The binder, a 122-residue nanobody, covered a largely helical face of an anti-sigma factor antagonist from Planctomycetia. On this surface, nonpolar side chains lay among threonines, serines and charged residues, with loops at the margins. The structures and binding outcomes described here were all computed, and none was measured.

Target sequence: MTNTKRIDVSESASVTVVRFKDSKIIDPESIQELGAELFDLIEQDDRKKLVLNFSDIEFLSSAALGKLITFDKKAKRAGSRLILTNISPEIFQVFAITNLDKLFEIKDTEADGLAVL

Starting binder sequence: QVQLVETGGGLVQAGGSLRLSCAASGNISDLLATGWYRQAPGKQRELVAAIYFDGGTIYADSVQGRFTISRDNAKNAVYLQMNSLTPEDTAVYFCNAWRAAVSGGSFIEDYWGQGTQVTVSS

A model of the two together, with the target as the first chain:
């Protein structure tokens, strides 16, 4: 496990499970660090099966969502599979309104995400 | 404030092509996405395509493979190339954009152009 500032990374049944250390990802430095840490999972560590668990997230800006979109694109290009889980109803409305629910593979819970990987 | 201006609509024969343009101006540096919706008479407005800030794209099933969304960052413009048009594509096409900021609840700012008519004759 790499010592990271923005994410917690663990393994469950050969799947990389990511949790967020911050409930709100607002400032530009935090957003850049978040992006870099996520991208490293693909580009440095070549993780093939990933779950991002949103249980701890209360706020996402457009810039943070942009990092997630870039992360998904990098994962797809590398042949990795990314599933987002545990998205609160309030945050899910943002995904639904902006059609990001059509871009990402989303499951209700971490267990549901693990079950399909 | 964001301003969106659509151009490129018109009348075209079935099987033909059109290219719509959406020019964006104002406070546009942190938009999440720009996209195209359409509304045919008596129908609900529906998503056609969207392009996200880092280049991700989505398409409605009905246009997949026929329409292509693209962006020119130098011109602050988004394009919709529409090929193999059918009369079912006849609609007013609207450019839109989103800015997302979620704080204790969901909040989306959305911006809309005036729309441009596309008519596909048989």
């Amino acid at each position: 496990m790499t010592n990271t500032k923005r994410i917690d990374v663990s393994e469950s049944a050969s799947v990389t499970v990511v949790r967020f250390k911050d409930s709100k990802i607002i400032d530009p430095e935090s957003i850049q660090e978040l992006g870099a840490e996520l991208f490293d999972l693909i580009e440095q560590d070549d993780r093939k099966k990933l779950v991002l668990n949103f249980s701890d997230i209360e706020f996402l800006s457009s810039a943070a969502l942009g990092k997630l979109i870039t992360f998904d694109k990098k994962a797809k290009r590398a042949g990795s599979r990314l599933i987002l889980t545990n998205i609160s109803p309030e945050i899910f409305q943002v995904f639904a309104i902006t059609n990001l629910d059509k871009l990402f593979e989303i499951k209700d819970t971490e267990a549901d995400g693990l079950a399909v990987l | 404030q964001v301003q969106l201006v659509e151009t490129g609509g018109g009348l075209v024969q079935a099987g033909g092509s059109l290219r719509l343009s959406c020019a964006a101006s104002g406070n546009i540096s942190d938009l999440l996405a720009t996209g195209w919706y359409r509304q045919a008479p008596g129908k609900q407005r529906e998503l056609v395509a969207a392009i996200y800030f880092d280049g991700g794209t989505i398409y409605a099933d009905s246009v997949q493979g026929r329409f292509t969304i693209s962006r020119d960052n130098a011109k602050n413009a988004v394009y919709l190339q529409m090929n193999s048009l059918t009369p079912e594509d006849t609609a007013v096409y609207f450019c839109n954009a989103w800015r997302a900021a979620v704080s204790g609840g969901s909040f989306i700012e959305d911006y809309w152009g005036q729309g441009t008519q596309v008519t596909v004759s048989s």

Residues were numbered sequentially along each chain, not by an antibody scheme. At the start, binder Leu32 in CDR1 packed on target Leu65 and Thr98. In CDR2, binder Tyr52 lay against target Ile69 and Leu100 and hydrogen-bonded to the Thr98 backbone. Framework residues Tyr37 and Leu47 met target Asn99, while CDR3 reached target Phe59, Ser62, Glu90, Val94, Ile97 and Thr98. Each mutant was built on the current lead, initially this design, and compared with it.

Introducing S106R gave tighter predicted binding. In CDR3, binder Ser106 had packed on target Glu90 and hydrogen-bonded to its backbone, whereas the arginine made no stable contact. A longer-range attraction to the acidic glutamate was conceivable, but the contacts did not explain the gain. This mutant became the current lead.

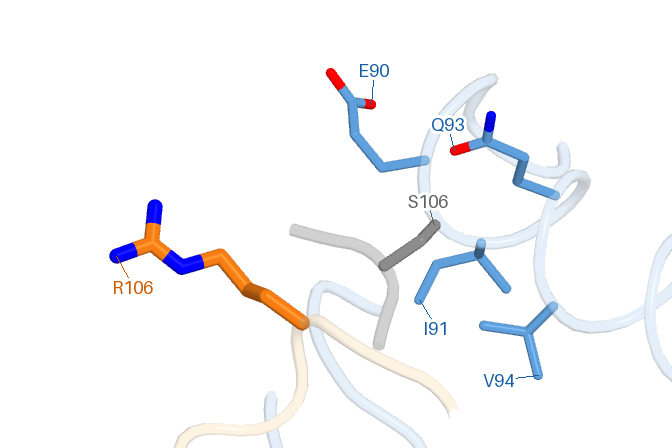
S106R near target Glu90, Ile91, Gln93 and Val94, with the old side chain in gray, the new one in orange and target residues in blue. The close-ups each come from a single predicted structure, whose polar contacts are dashed; the description keeps to bonds found in a majority of the models.

For the binder carrying R99D, predicted association was disfavored relative to the current lead. Both arginine and aspartate at this CDR3 position only grazed target Ser62. The charge reversal may have affected the loop itself, although the contacts offered no explanation. Binder Arg99 was retained.

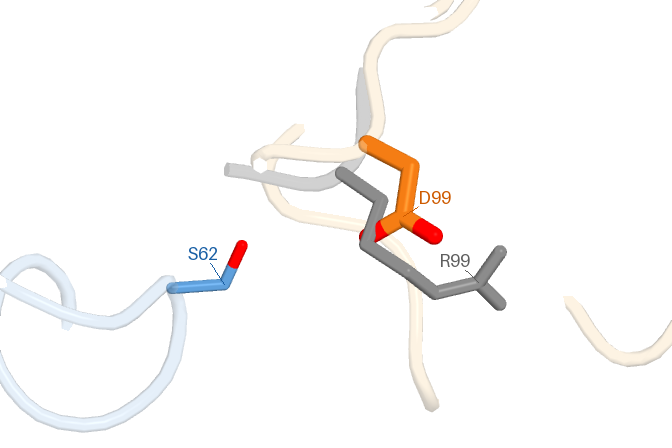
R99D beside target Ser62.

G104D was likely neutral for binding. Neither the glycine nor the aspartate held a contact with the target, which suggested that this part of CDR3 had room for a charged side chain but offered it no partner. The mutation was not kept.

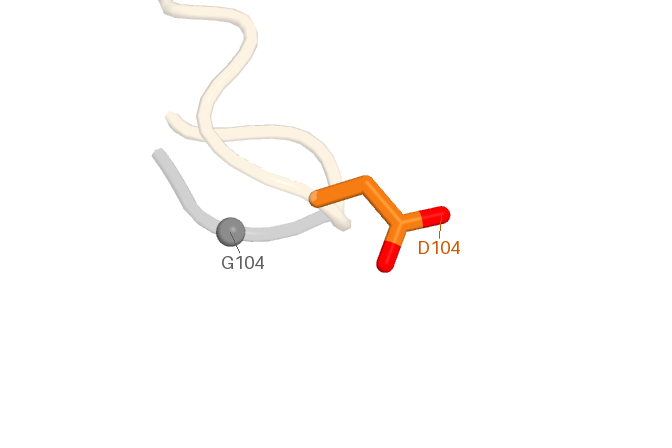
G104D, with no target residue close enough to be drawn.

Predicted affinity with G56T+I108V showed no real departure from the current lead. In CDR2, binder Thr56 brushed target Ile69, Lys73 and Leu103, where glycine had made no stable contact. In CDR3, the shorter Val108 covered target Val94, Ile97 and Thr98 as isoleucine had. Binder Leu47 gained target Lys102, but binder Ile58 and Ala101 lost target Leu103 and Phe59, respectively. These shifts may have offset one another, and the lead stayed as it was.

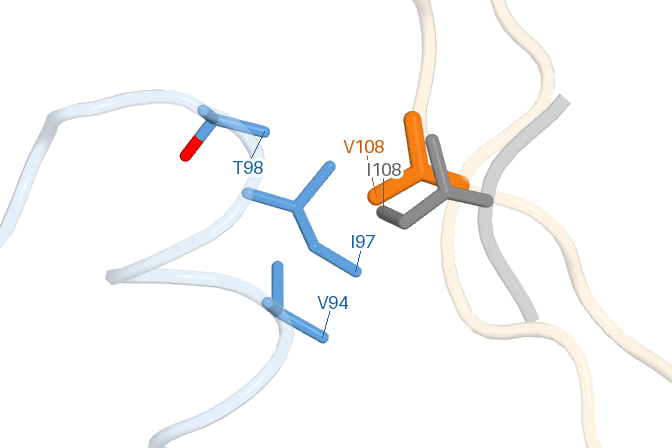
I108V with target Val94, Ile97 and Thr98.

Introducing G56T+I58L+W98D tightened predicted binding. Binder Thr56 now packed on target Ile69 and Leu103, a nonpolar patch suited to its methyl group. Nearby in CDR2, Leu58 lay against target Lys102, whereas isoleucine had contacted Asn99 and Leu103. In CDR3, Asp98 kept the tryptophan's contact with target Thr98, so a large ring appeared unnecessary there. No mutation could be credited individually, and all three were carried forward.

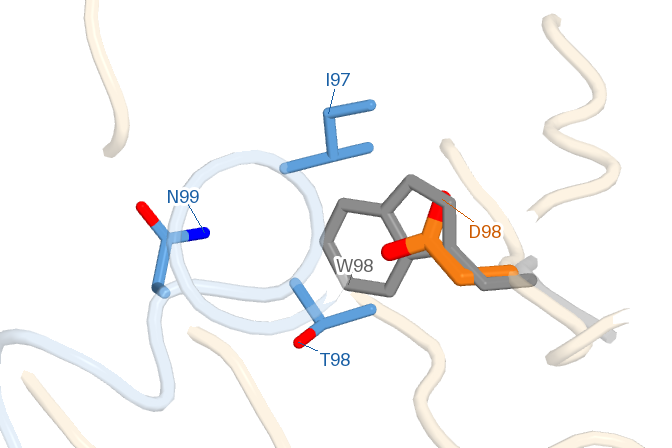
W98D with target Ile97, Thr98 and Asn99.

With L32I+F107D, predicted association was weaker than for the current lead. Binder Leu32 had spanned target Ser62, Leu65, Ile69 and Thr98, but isoleucine, which branches closer to the backbone, kept only Leu65 and Ile69. Position 107 in CDR3 had no stable contact before or after. Binder Phe53 gained target Ile69, while hydrogen bonds were lost from binder Asp54 to target Thr70 and from the binder Ala100 backbone to target Ser62. A shift in how the loops sat was a plausible cause, and the pair was dropped.

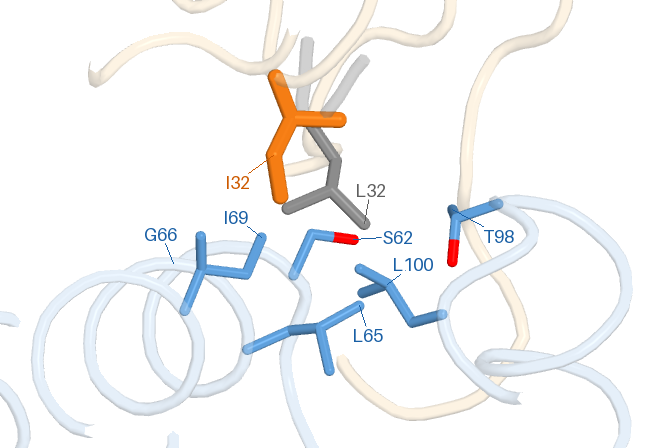
L32I with target Ser62, Leu65, Ile69 and Thr98.

D54E+I108V was predicted to benefit binding. In CDR2, binder Asp54 had hydrogen-bonded to target Thr70; the longer glutamate instead packed on target Ile69 and formed a salt bridge with Lys73. Binder Val108 contacted target Val94, Ile97 and Thr98, where isoleucine in this lead had reached only Ile97. Because I108V had earlier been part of a neutral pair, the salt bridge was an appealing explanation, though it was not isolated. Both mutations entered the lead.

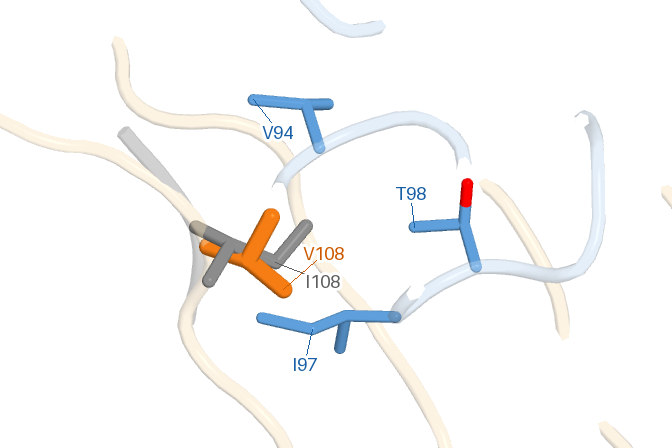
I108V against target Val94, Ile97 and Thr98.

Predicted affinity with G55Y declined sharply from the current lead. Neither residue at this CDR2 position held a target contact. However, binder Glu54 lost target Ile69 and binder Ala100 lost target Ser61, while binder Ala101 picked up target Phe59 and Ser61. Glycine permits backbone angles that other residues resist, so tyrosine may have distorted the turn. Binder Gly55 was retained.

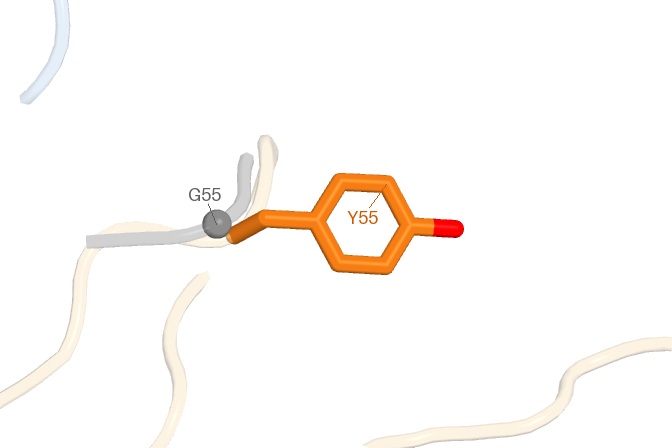
G55Y, with no target residue near enough to be shown.

Introducing G105R left predicted binding about steady. The CDR3 glycine had made only glancing contact with target Phe59, and the arginine found no lasting partner. Like binder position 104, this site appeared tolerant of charge without profiting from it. The lead was unchanged.

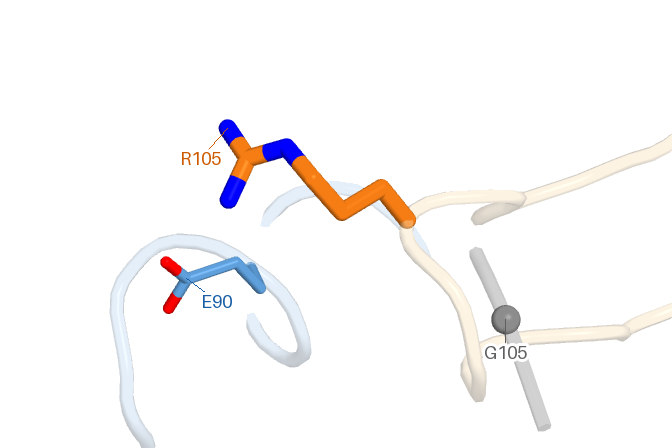
G105R near target Glu90, with the old binder laid onto the new pose.

For the binder carrying Y52W+R99Y, predicted association was strongly disfavored. The complex could not be modelled reliably, so no new contacts could be assigned. Binder Tyr52 had combined packing on target Ile69 and Leu100 with a hydrogen bond to the Thr98 backbone, and the bulkier tryptophan might not have fitted. Yet binder Arg99, despite its marginal contact with target Ser62, had already proved sensitive to change. Neither mutation was kept.

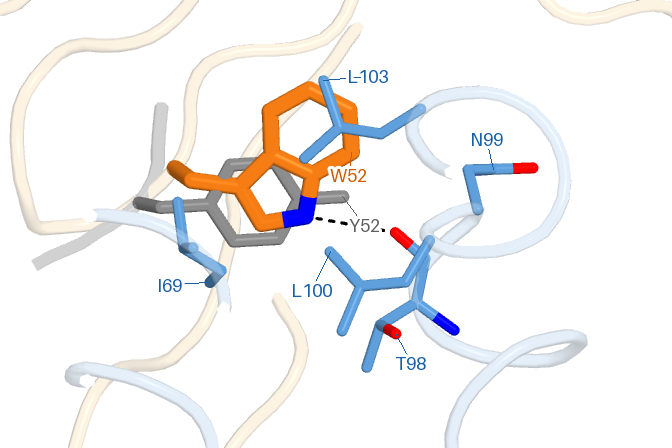
Y52W with target Ile69, Thr98, Asn99, Leu100 and Leu103.

L58F was likely very detrimental to binding. Binder Leu58 had packed on target Asn99 and Lys102, while phenylalanine kept only Lys102. Binder Thr56 also lost target Leu103, although binder Glu54 gained target Gly66. The rigid ring seemed to fit less well than an aliphatic chain and may have displaced CDR2. The leucine stayed.

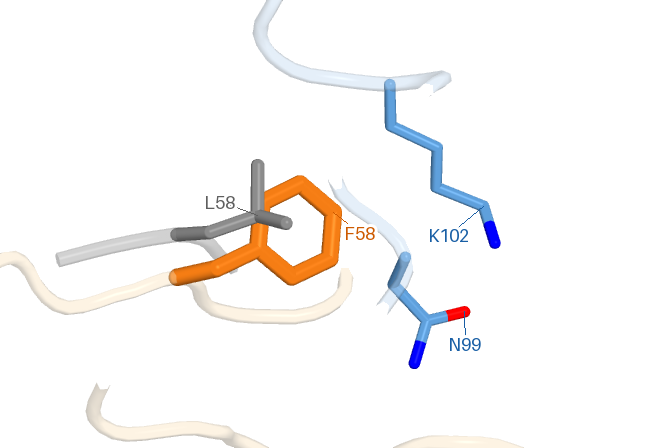
L58F with target Asn99 and Lys102.

Predicted affinity with Y52F+F107I fell far below that of the current lead. Binder Phe52 still packed on target Ile69 and Leu100, but without a hydroxyl it lost the hydrogen bond to the Thr98 backbone. Binder Ile107 packed on target Val94, which phenylalanine had only skimmed, and binder Thr56 lost target Leu103. The missing hydrogen bond was the most plausible cause, though the pairing prevented a firm assignment. The mutant was set aside.

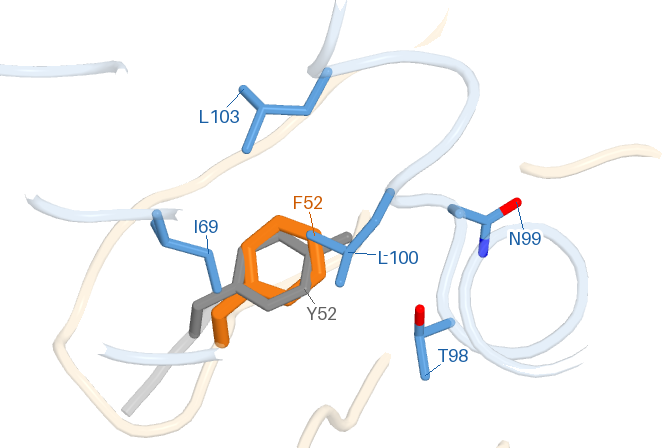
Y52F with target Ile69, Thr98 and Leu100.

Introducing E54H+T56Y+R99L greatly loosened predicted binding, and the binder's placement became uncertain. Histidine removed the negative charge that had paired with target Lys73, tyrosine added bulk where threonine had met target Ile69 and Leu103, and leucine replaced the sensitive binder Arg99. Any of these could have contributed, and none was adopted.

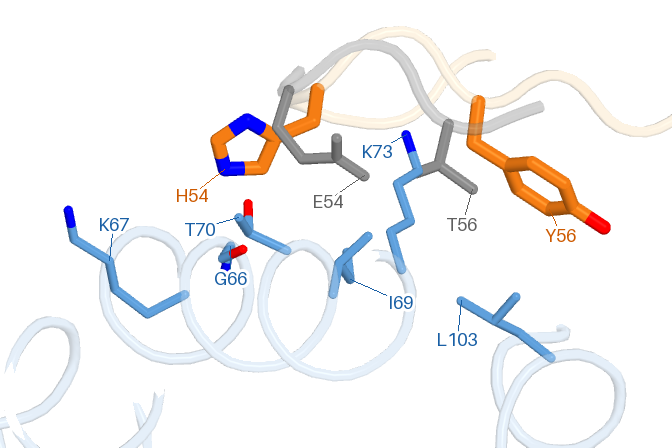
E54H and T56Y with target Ile69, Thr70, Lys73 and Leu103.

With T56Y+V102M+V108K, predicted association was much weaker than for the current lead, again without a dependable structure. Besides enlarging binder position 56, the mutant lengthened CDR3 residue 102, which had lightly touched target Phe59. It also put lysine where valine had covered target Val94, Ile97 and Thr98. A charge would be expected to suit that mostly nonpolar patch poorly, but the effects were inseparable. The lead was retained.

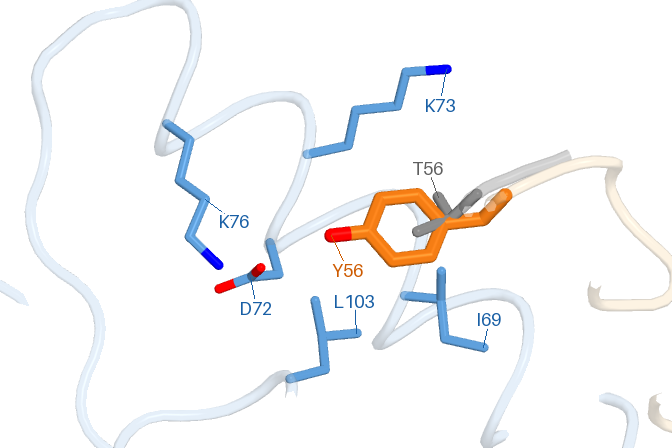
T56Y with target Ile69, Asp72, Lys73, Lys76 and Leu103.

L58F+R99N was predicted to be highly detrimental to binding. No trustworthy arrangement emerged to show what became of binder Leu58's contacts with target Asn99 and Lys102. Since L58F alone had caused a large predicted loss, the mutant revealed little about asparagine at binder position 99. Both mutations were discarded.

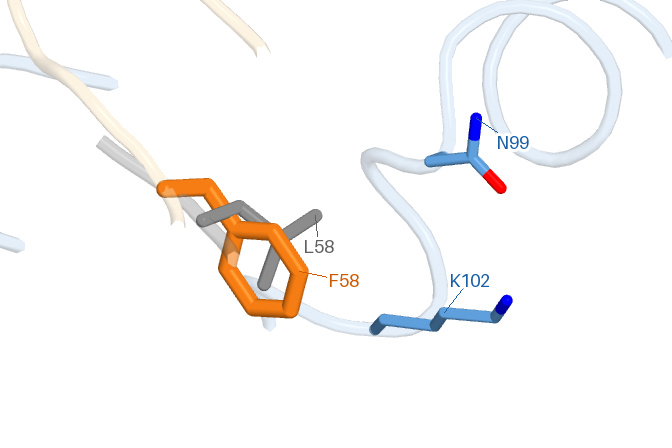
L58F beside target Asn99 and Lys102.

Predicted affinity with F53I+E54D+D98H improved on the current lead. In CDR2, binder Ile53 packed on target Ser62, whereas phenylalanine had held no stable contact. The restored Asp54 kept the packing on target Ile69 and the salt bridge with Lys73, and added hydrogen bonds to the side chain and backbone of Thr70. In this setting, the shorter acid thus appeared able to serve both polar partners. Binder His98 contacted target Thr98 as aspartate had. All three were carried forward, with their individual shares unresolved.

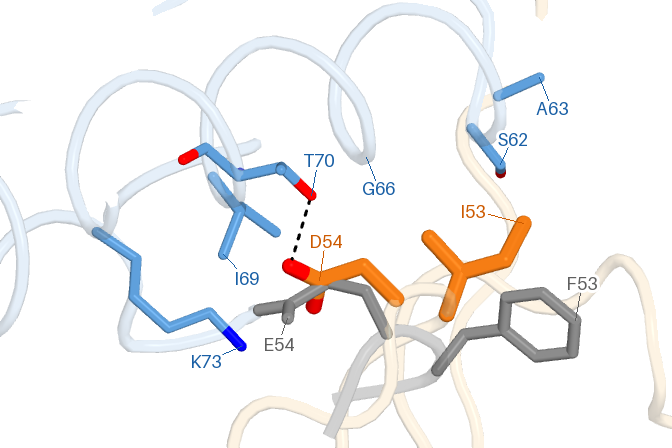
E54D and F53I with target Ser62, Ile69, Thr70 and Lys73.

Introducing L31V+L32G+Y52N gave far looser predicted binding, with no credible model of the complex. Binder Leu31 in CDR1 had held no stable contact. Glycine, however, removed the side chain that had covered target Ser62, Leu65 and Thr98, and asparagine removed the ring that had lain on target Ile69 and Leu100. Losing this much central packing probably accounted for the result, and the mutant was not adopted.

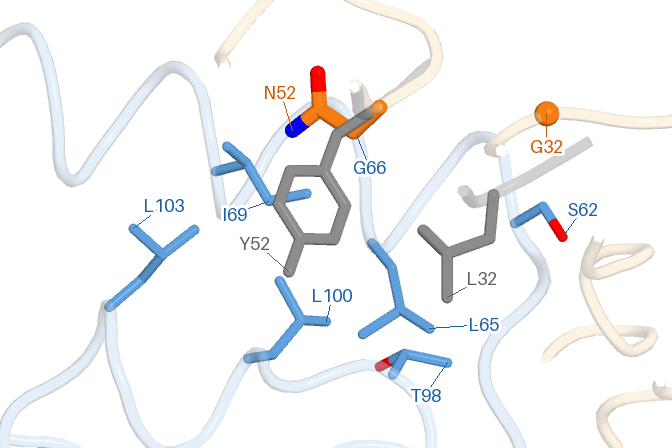
Y52N and L32G with target Ser62, Leu65, Ile69, Thr98 and Leu100, with the mutant laid onto the earlier design's pose.

The best design overall was therefore the lead produced by F53I+E54D+D98H, which differed from the start by F53I+G56T+I58L+W98H+S106R+I108V. It was predicted to bind far better than the starting design, and its interface was modelled with confidence.

Final binder sequence: QVQLVETGGGLVQAGGSLRLSCAASGNISDLLATGWYRQAPGKQRELVAAIYIDGTTLYADSVQGRFTISRDNAKNAVYLQMNSLTPEDTAVYFCNAHRAAVSGGRFVEDYWGQGTQVTVSS

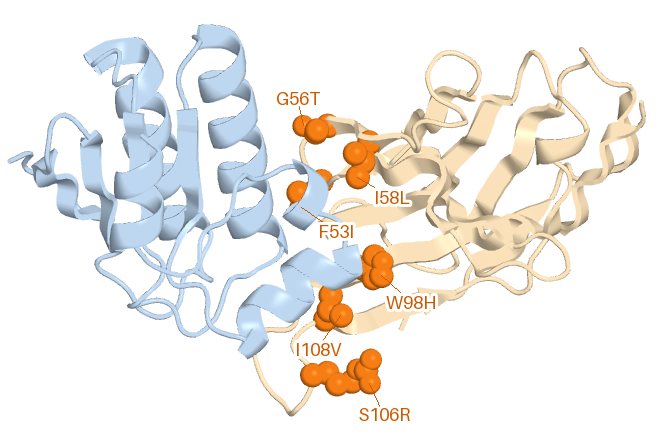
The whole final complex, with the target in pale blue, the binder in pale orange and side chains that differ from the start as orange spheres.

Taken together, the predictions favored a binder that covered target Leu65, Ile69, Thr98 and Leu100 with Leu32 and Tyr52, the tyrosine also bonding to the target backbone. They favored an acid at binder position 54 facing target Thr70 and Lys73, and modestly sized Ile53, Thr56 and Leu58 against target Ser62, Ile69 and Asn99/Lys102, respectively. Target Val94 and Ile97 suited a small nonpolar side chain at binder position 108, while position 98 accepted varied chemistry. In the final model, binder Tyr37 and Leu47 still held target Asn99, the binder Ala100 backbone bonded to target Ser62, and binder Phe107 packed on target Phe59, Glu90 and Ile91. Binder Gly55, Arg99 and Arg106 were preferred to the alternatives tried despite little direct contact.

The predictions argued most clearly against tyrosine at binder position 55, phenylalanine at 58 and aspartate at 99. On evidence from combined mutations only, they also disfavored replacing binder Leu32 or Tyr52, removing the acid at 54, and placing a large ring at 56 or a charge at 108.